Interviewer: How does a binder grip a surface crowded with charged and polar groups, when water already satisfies them so well? That is the problem at this site on a DsrE family protein from Comamonadaceae.

The target sequence: MRRVFLAWLFVATSAWAGADAPSKFDGAALGAQRAVYQFNYQTPEDLVQGLGYINNHLKALKEFGDSANSHLVVVAHGNELHMLSRLNHAAYPDIYDELKSLSDQGVQFRVCRNAANFRGYKTEDFYDVVTVVPAAMTELAKWQGKGYAYVSGNVIQRTKRAALGPSPAQSKN

The starting binder, a nanobody: QVQLVESGGALVQPGGSLRLSCAASGFTVSTYHMRWYRQAPGKEREWVAGMIGNTGFTSYEDSVKGRFTISRDDARNTVYLQMNSLKPEDTAVYYCNVRDDDTYWGQGTQVTVSS

Folding the sequences together gives this model.
């Protein structure tokens, strides 16, 4: 009788195992990182989310790594080139400010000349923080050949938790 | 071979001024994005100011904007950081930086603002 209650107390303390047990945060040191991102977006505005990935990467390196000695390279060859052009600055003024802020922190933005030519852009049509290179594929090969980690810049539409399904968890956003 | 040599760090009183220099060799400062960073004790190295090489466009971290000015002397291949209205929180080792395919740092110069 008393020993059955002791068994229930031990079962209650083991409720942190299995499907009810929460995850742990891994904040282990990242060190310095070198990465090359491929950007190749269908809509120009997808660039905004892609730049968000770069900013999140830098923020994580500032908190858990070595952002000053890290190097993030972006190789762009999609329709986002439209937002990388200084000819379109009046339409998207916040984009230059974000590119410059990231470039100040050491991010490089490199644009494929072939992709630019296809869209009727010349080298001088891009922002001063952008470098135009002969081809995106040779750039991606160059940086990976230097030991840079390849990161897909692929984006999807982001959806808040409340809209993902019929059974939202307790309010925690 | 790329080299960056900082100088001009000193002990100054709050409200004082300093000019830091970064003498560069192995490349031309006017063709690269030149940057100043600083590292306070116990903190990570943080960006302070930058100058885009081809346009000379300058930018500043918010806490130094209006007090610090980055400039360059192309004939001397040297970048400067003029620091005015110095505060104790500006105390740090200041580093010059350039990046091409690789990242290059100078040895740093100590700035101490003592009340």
């Amino acid at each position: 009788m008393r020993r059955v209650f002791l068994a229930w107390l031990f079962v209650a303390t083991s409720a942190w195992a299995g499907a009810d047990a929460p995850s742990k945060f891994d904040g282990a040191a990242l060190g310095a990182q070198r990465a090359v991102y491929q950007f190749n977006y269908q809509t120009p505005e997808d660039l905004v989310q892609g730049l968000g990935y770069i900013n999140n990467h830098l923020k994580a390196l500032k908190e858990f790594g070595d952002s000053a000695n890290s190097h993030l390279v972006v190789v762009a060859h999609g329709n986002e080139l439209h937002m990388l052009s200084r000819l379109n600055h009046a339409a998207y003024p916040d984009i230059y400010d974000e590119l410059k802020s990231l470039s100040d922190q050491g991010v490089q933005f490199r644009v494929c000349r072939n992709a630019a030519n296809f869209r009727g852009y010349k080298t001088e049509d891009f922002y001063d923080v952008v470098t135009v290179v002969p081809a995106a594929m040779t750039e991606l090969a160059k940086w990976q050949g230097k030991g840079y980690a390849y990161v897909s810049g692929n984006v999807i539409q982001r959806t808040k938790r409340a809209a993902l399904g019929p059974s939202p968890a307790q309010s925690k956003n | 071979q790329v080299q960056l040599v900082e100088s001009g760090g000193a002990l100054v009183q709050p409200g004082g001024s300093l000019r830091l220099s970064c003498a560069a060799s192995g490349f031309t400062v006017s063709t690269y994005h030149m940057r100043w960073y600083r590292q306070a004790p116990g903190k990570e190295r943080e960006w302070v100011a930058g100058m885009i090489g081809n346009t000379g466009f300058t930018s500043y971290e918010d806490s130094v904007k209006g007090r610090f000015t980055i400039s360059r002397d192309d004939a001397r291949n040297t970048v400067y950081l003029q620091m005015n209205s110095l505060k104790p929180e500006d105390t740090a080792v200041y580093y010059c930086n350039v990046r091409d395919d690789d990242t290059y740092w100078g040895q740093g110069t100590q700035v101490t603002v003592s009340s």

Designer: It has to replace the displaced water with well-aligned partners of its own. All the structures and binding effects here come from computation, not measurement. Numbering runs sequentially along each chain, without an antibody scheme, and each mutant is built on the incumbent, the best design so far.

Interviewer: Does the binder's R35→Y mutant bind more tightly than the starting design?

Designer: No, predicted binding is far weaker. R35, in CDR1, hydrogen-bonds to the backbone of target S103 and D104. With tyrosine there is no reliable placement of the binder, so losing those bonds is only a possible cause. The starting design remains the incumbent.

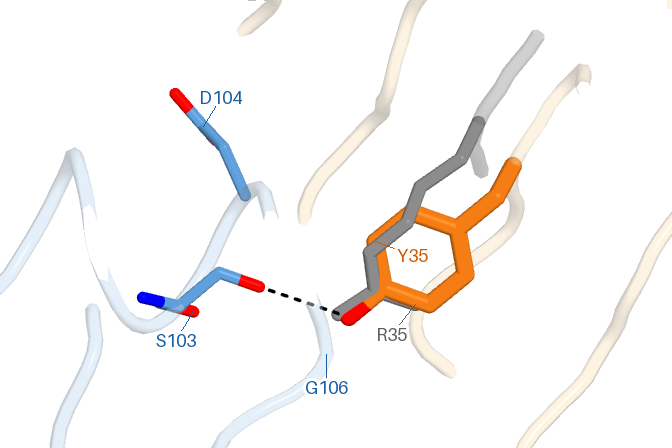
R35→Y beside target S103, D104 and G106, with the old side chain gray, the new one orange and target residues blue. In every panel, a dashed line is a polar contact in that particular model; the description keeps to bonds found in a majority of the models.

Interviewer: What do T55→S and T103→L together do to binding?

Designer: They enhance predicted binding, and both carry forward. In CDR2, T55 hydrogen-bonds to target D128 and rests against it, and serine keeps that bond. In CDR3, T103 has no consistent partner, while leucine just grazes target A68 and N69. Binder R99 also loses its packing against target G106. These contacts don't clearly explain the gain, and neither swap can be credited alone.

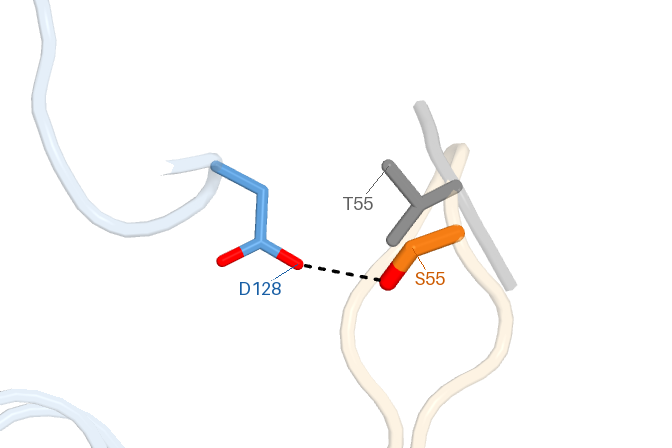
T55→S beside target D128.

Interviewer: Does D100→G make it bind better?

Designer: Yes, modelled binding goes up, making this the incumbent. This CDR3 position bonds to target Q108 through its backbone, which glycine preserves. Its neighbours adjust: R99 gains a bond to the backbone of target A68 and regains contact with G106, while binder D101 trades packing against target W143 for a backbone hydrogen bond to K146. Glycine's flexibility may let the loop settle more comfortably.

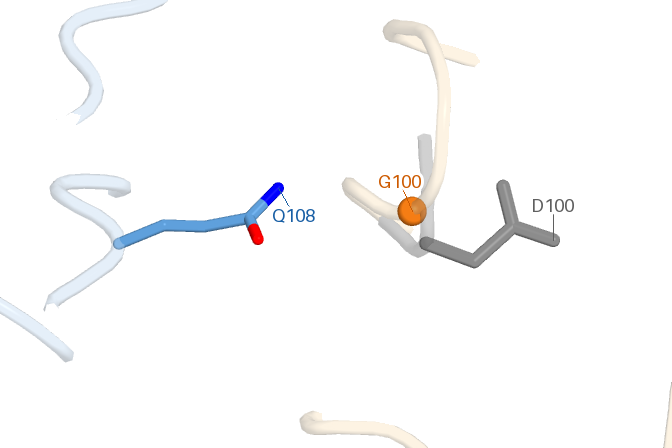
D100→G beside target Q108.

Interviewer: Tell me whether I52→N with S55→L improves affinity.

Designer: No, predicted affinity drops sharply, and the incumbent stays. In CDR2, I52 lies against target K100, D128 and V129, and S55 hydrogen-bonds to D128. The mutant has no dependable bound arrangement. Making a greasy contact polar could hurt, as could removing a hydroxyl beside a carboxylate, but the effects can't be separated.

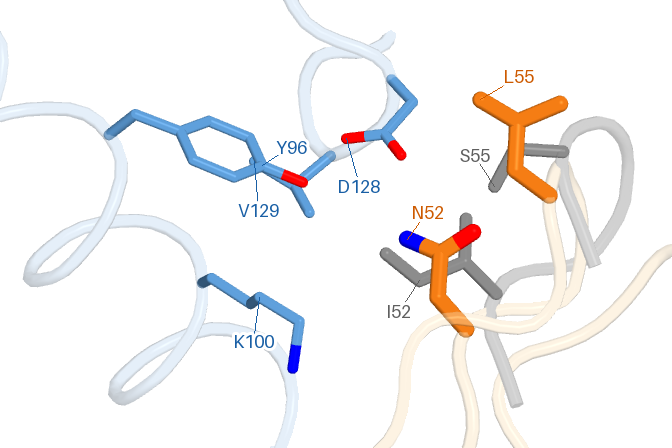
I52→N and S55→L near target Y96, K100, D128 and V129.

Interviewer: Is the G100→Q mutant a stronger binder?

Designer: No, it is predicted to be much weaker, so glycine stays. The backbone bond to target Q108 survives, but the bonds that arrive with glycine, binder R99 to target A68 and binder D101 to target K146, disappear. D101 meets target W143 again and binder D102 gains a salt bridge to target K146, apparently without compensating. Since aspartate and glutamine both trail glycine, the loop may need glycine's backbone freedom.

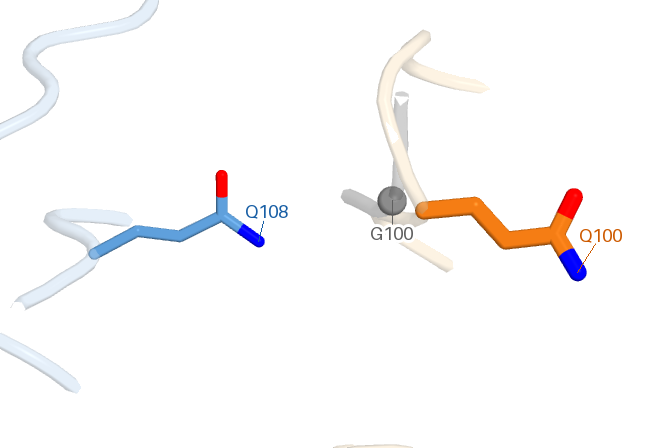
G100→Q beside target Q108.

Interviewer: Where does S55→E with D101→N fall: stronger, weaker or unchanged?

Designer: Far weaker in the prediction, and neither is kept. In the incumbent, S55 bonds to target D128 and binder D101 forms a salt bridge with target K146. The mutant's geometry is uncertain. Glutamate would bring like charges together, and asparagine would remove half of an ion pair, so either could be responsible.

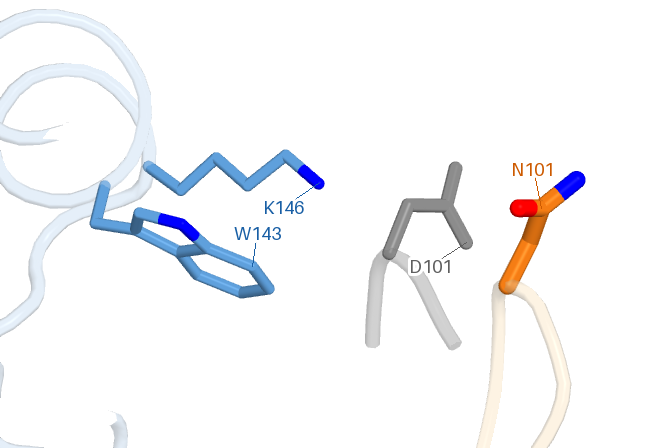
D101→N beside target W143 and K146.

Interviewer: Does the mutant with S59→P and G100→R bind more tightly than the incumbent?

Designer: No, computed binding is far weaker, and both are dropped. Binder S59 hydrogen-bonds to target K100 and D104, and binder G100 to target Q108. No trustworthy complex emerges for the mutant. Proline removes a hydroxyl and constrains the CDR2 backbone, while arginine takes away glycine's freedom in CDR3. Both are plausible costs.

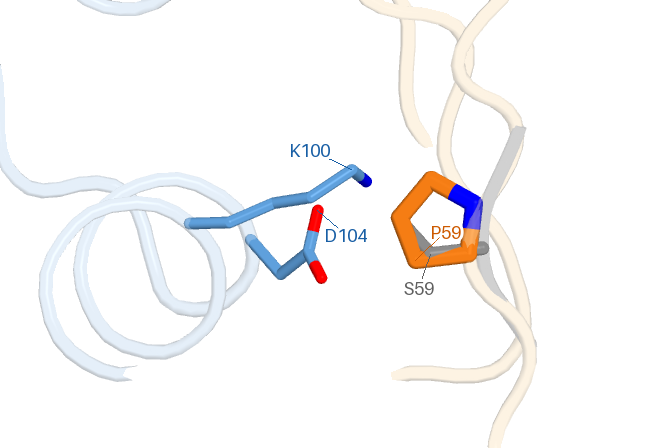
S59→P, laid onto the earlier design's pose, beside target K100 and D104.

Interviewer: Sum up the effect of D101→W.

Designer: Greatly reduced predicted binding, so aspartate stays. D101 holds target K146 through both a backbone hydrogen bond and a salt bridge. Tryptophan is bulky and uncharged, so it can't supply the bridge. That is a likely cost, though the mutant can't be placed well enough to read its contacts.

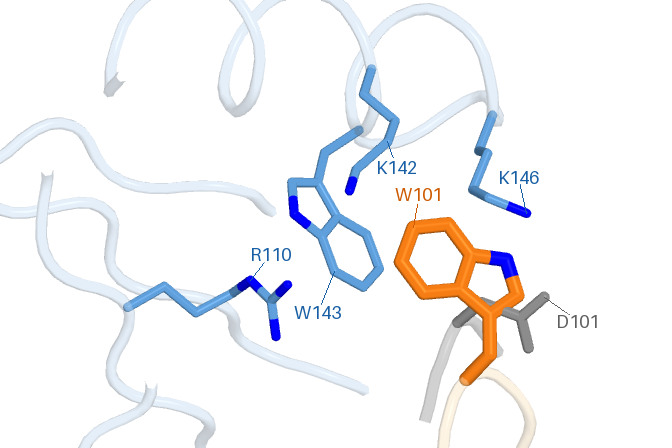
D101→W near target R110, K142, W143 and K146.

Interviewer: Does F57→E make it bind better?

Designer: No, predicted binding stays about the same, and the incumbent keeps F57. This CDR2 ring leans on target K100. Glutamate maintains that packing, adds a salt bridge to the lysine and hydrogen-bonds to target Y96. However, it also sits near the negative charge of target D128, and binder S59 loses its bond to K100. The gains and losses may cancel.

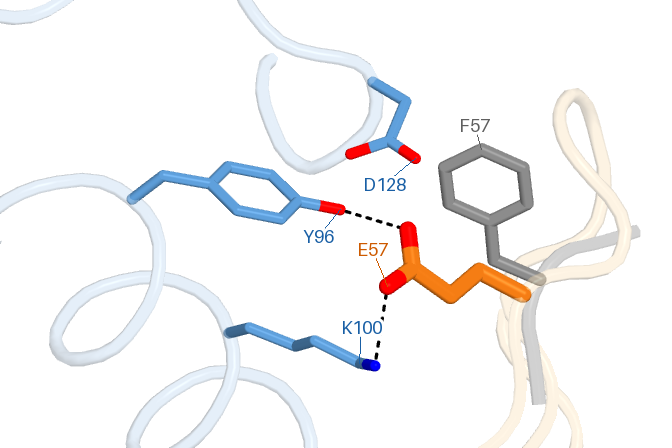
F57→E near target Y96, K100 and D128.

Interviewer: Can you say whether S59→G improves affinity?

Designer: It doesn't; modelled affinity drops steeply, and serine stays. S59 hydrogen-bonds to both K100 and D104 on the target's helix, whereas glycine hardly reaches either. Because this swap comes alone, it points more directly to the value of that small hydroxyl, which can both donate and accept a hydrogen bond.

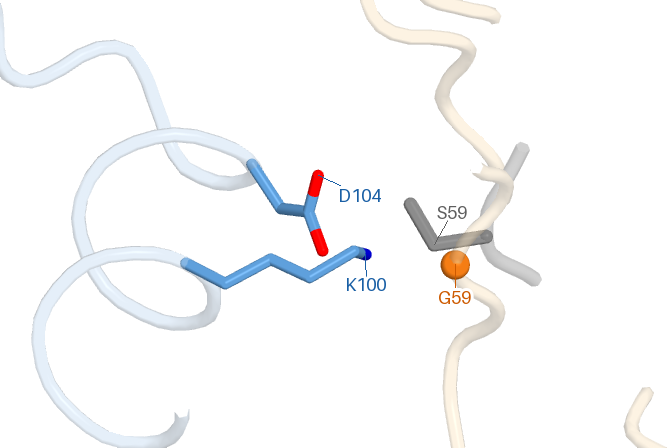
S59→G beside target K100 and D104.

Interviewer: Is H33→P a stronger binder?

Designer: No, it is expected to be far weaker and is set aside. H33, in CDR1, nestles against target S103 and D104 and hydrogen-bonds to both. With proline, the binding arrangement is unresolved. Its side chain can't form those bonds, and its ring may also distort the binder's backbone.

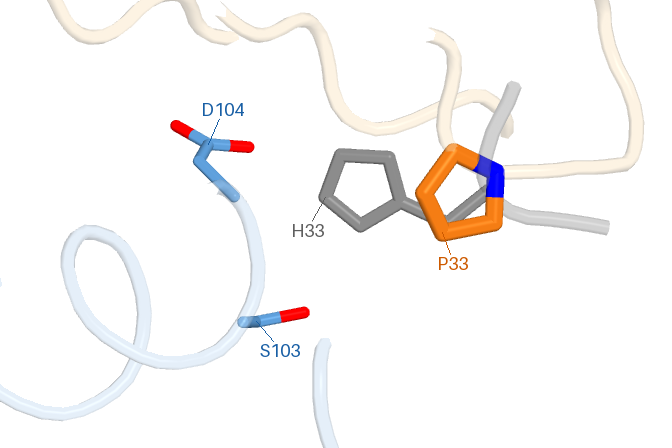
H33→P beside target S103 and D104.

Interviewer: Stronger, weaker or no change for R99→H with D102→Y?

Designer: Much weaker, by prediction, so the incumbent holds. R99 bonds to the backbone of target A68 and S70 and lies along H71 and G106. Histidine sits against target H71, G106 and Q108 and bonds to the G106 backbone, but lacks the A68 and S70 bonds. Binder D102 only skims target R34, H71 and Y148, while tyrosine presses on K146. Losing arginine's reach may matter, but the tyrosine could share the blame.

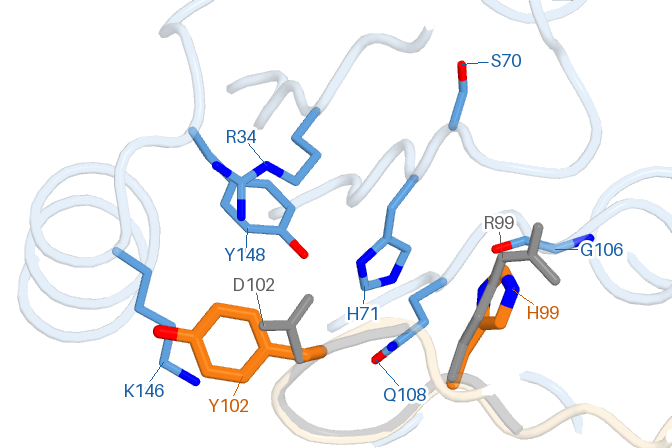
R99→H and D102→Y among target R34, S70, H71, G106, Q108, K146 and Y148.

Interviewer: Do H33→K and F57→Y give tighter binding than the incumbent?

Designer: No, binding is computed to be far weaker, and neither carries forward. The incumbent's H33 engages target S103 and D104, and its F57 touches target K100. The mutant's contacts are too uncertain to compare. A flexible lysine may poorly replace histidine's compact ring, although tyrosine's added hydroxyl can't be cleared.

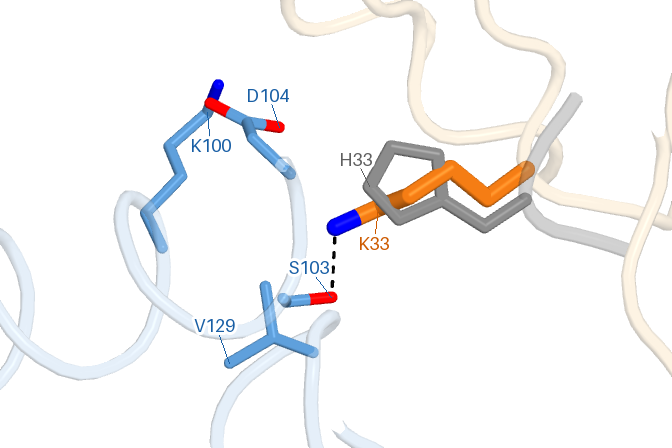
H33→K near target K100, S103, D104 and V129.

Interviewer: What is the binding consequence of D102→S?

Designer: Strongly reduced binding in the model, so D102 stays. It only brushes target R34, H71 and Y148, and the serine mutant has no convincing placement, so the contacts don't explain this. The negative charge might help at a distance, near the target's basic residues, or might support the shape of CDR3.

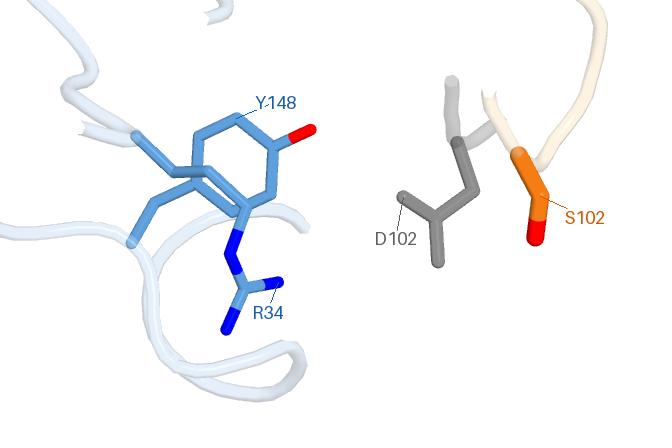
D102→S beside target R34 and Y148.

Interviewer: Do D101→E and D102→E make it bind better?

Designer: No, it is predicted to bind far worse, and both aspartates stay. E101 forms salt bridges with target K142 and K146 but lacks the backbone bond that D101 makes to K146. Binder E102 has no lasting contact, and framework R45 comes away from target A68. The charges are unchanged, which suggests that side-chain length matters at one or both positions.

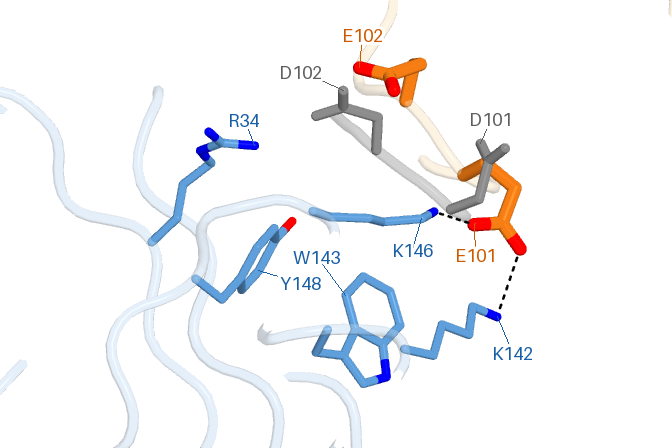
D101→E and D102→E near target R34, K142, W143, K146 and Y148.

Interviewer: Tell me whether R35→Y improves the affinity of the present incumbent.

Designer: Yes, predicted affinity improves, and the swap is kept. Where arginine bonds to the backbone of target S103 and D104, tyrosine retains the S103 bond and lays its ring against D104 and G106. Binder D102 also gains a hydrogen bond to target Y148, and binder L103 settles against target H71. The same swap fares far worse in the starting design, so its value appears to depend on one or more of S55, G100 and L103, perhaps through the way CDR3 sits.

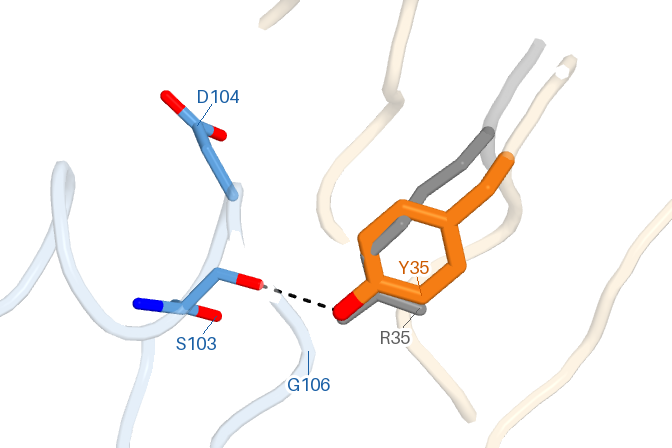
R35→Y beside target S103, D104 and G106.

Interviewer: Which design is best overall?

Designer: The one carrying R35→Y, T55→S, D100→G and T103→L. It is predicted to bind far better than the start, and its interface is modelled with confidence.

Its sequence: QVQLVESGGALVQPGGSLRLSCAASGFTVSTYHMYWYRQAPGKEREWVAGMIGNSGFTSYEDSVKGRFTISRDDARNTVYLQMNSLKPEDTAVYYCNVRGDDLYWGQGTQVTVSS

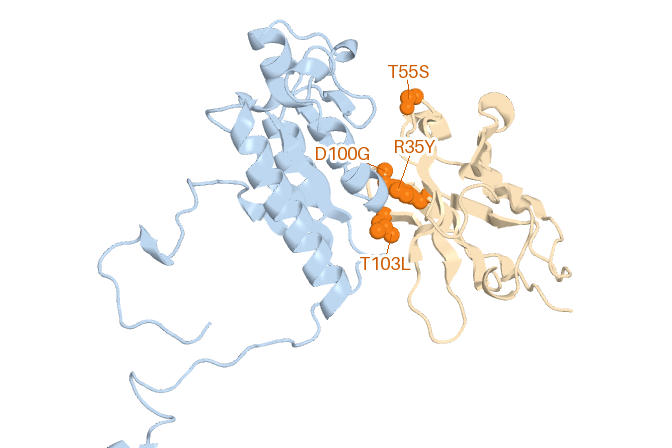
The final complex, with the target pale blue, the binder pale orange and side chains that differ from the start as orange spheres.

Interviewer: What does this target want from a binder?

Designer: Along the target helix bearing K100, S103 and D104, the predictions favor hydrogen bonds from binder H33 and S59, surrounded by packing from W47, I52 and F57, though glutamate does about as well at 57. They favor tyrosine at binder position 35 in the company of the other retained swaps. Target D128 is met by a small hydroxyl at binder position 55.

In CDR3, they favor a long arginine at 99 to reach the target's backbone, glycine at 100, and short acidic side chains at 101 and 102, which pair with target K146 and R34 respectively in the final model. Binder L103 and framework Y37, R45 and W105 cover the target stretch from A68 to H71.

They disfavor proline at binder position 33, glycine at 59, glutamine at 100, tryptophan at 101, serine at 102 and lengthening both aspartates together. Extra salt bridges bring no predicted gain here when existing hydrogen bonds are lost along the way.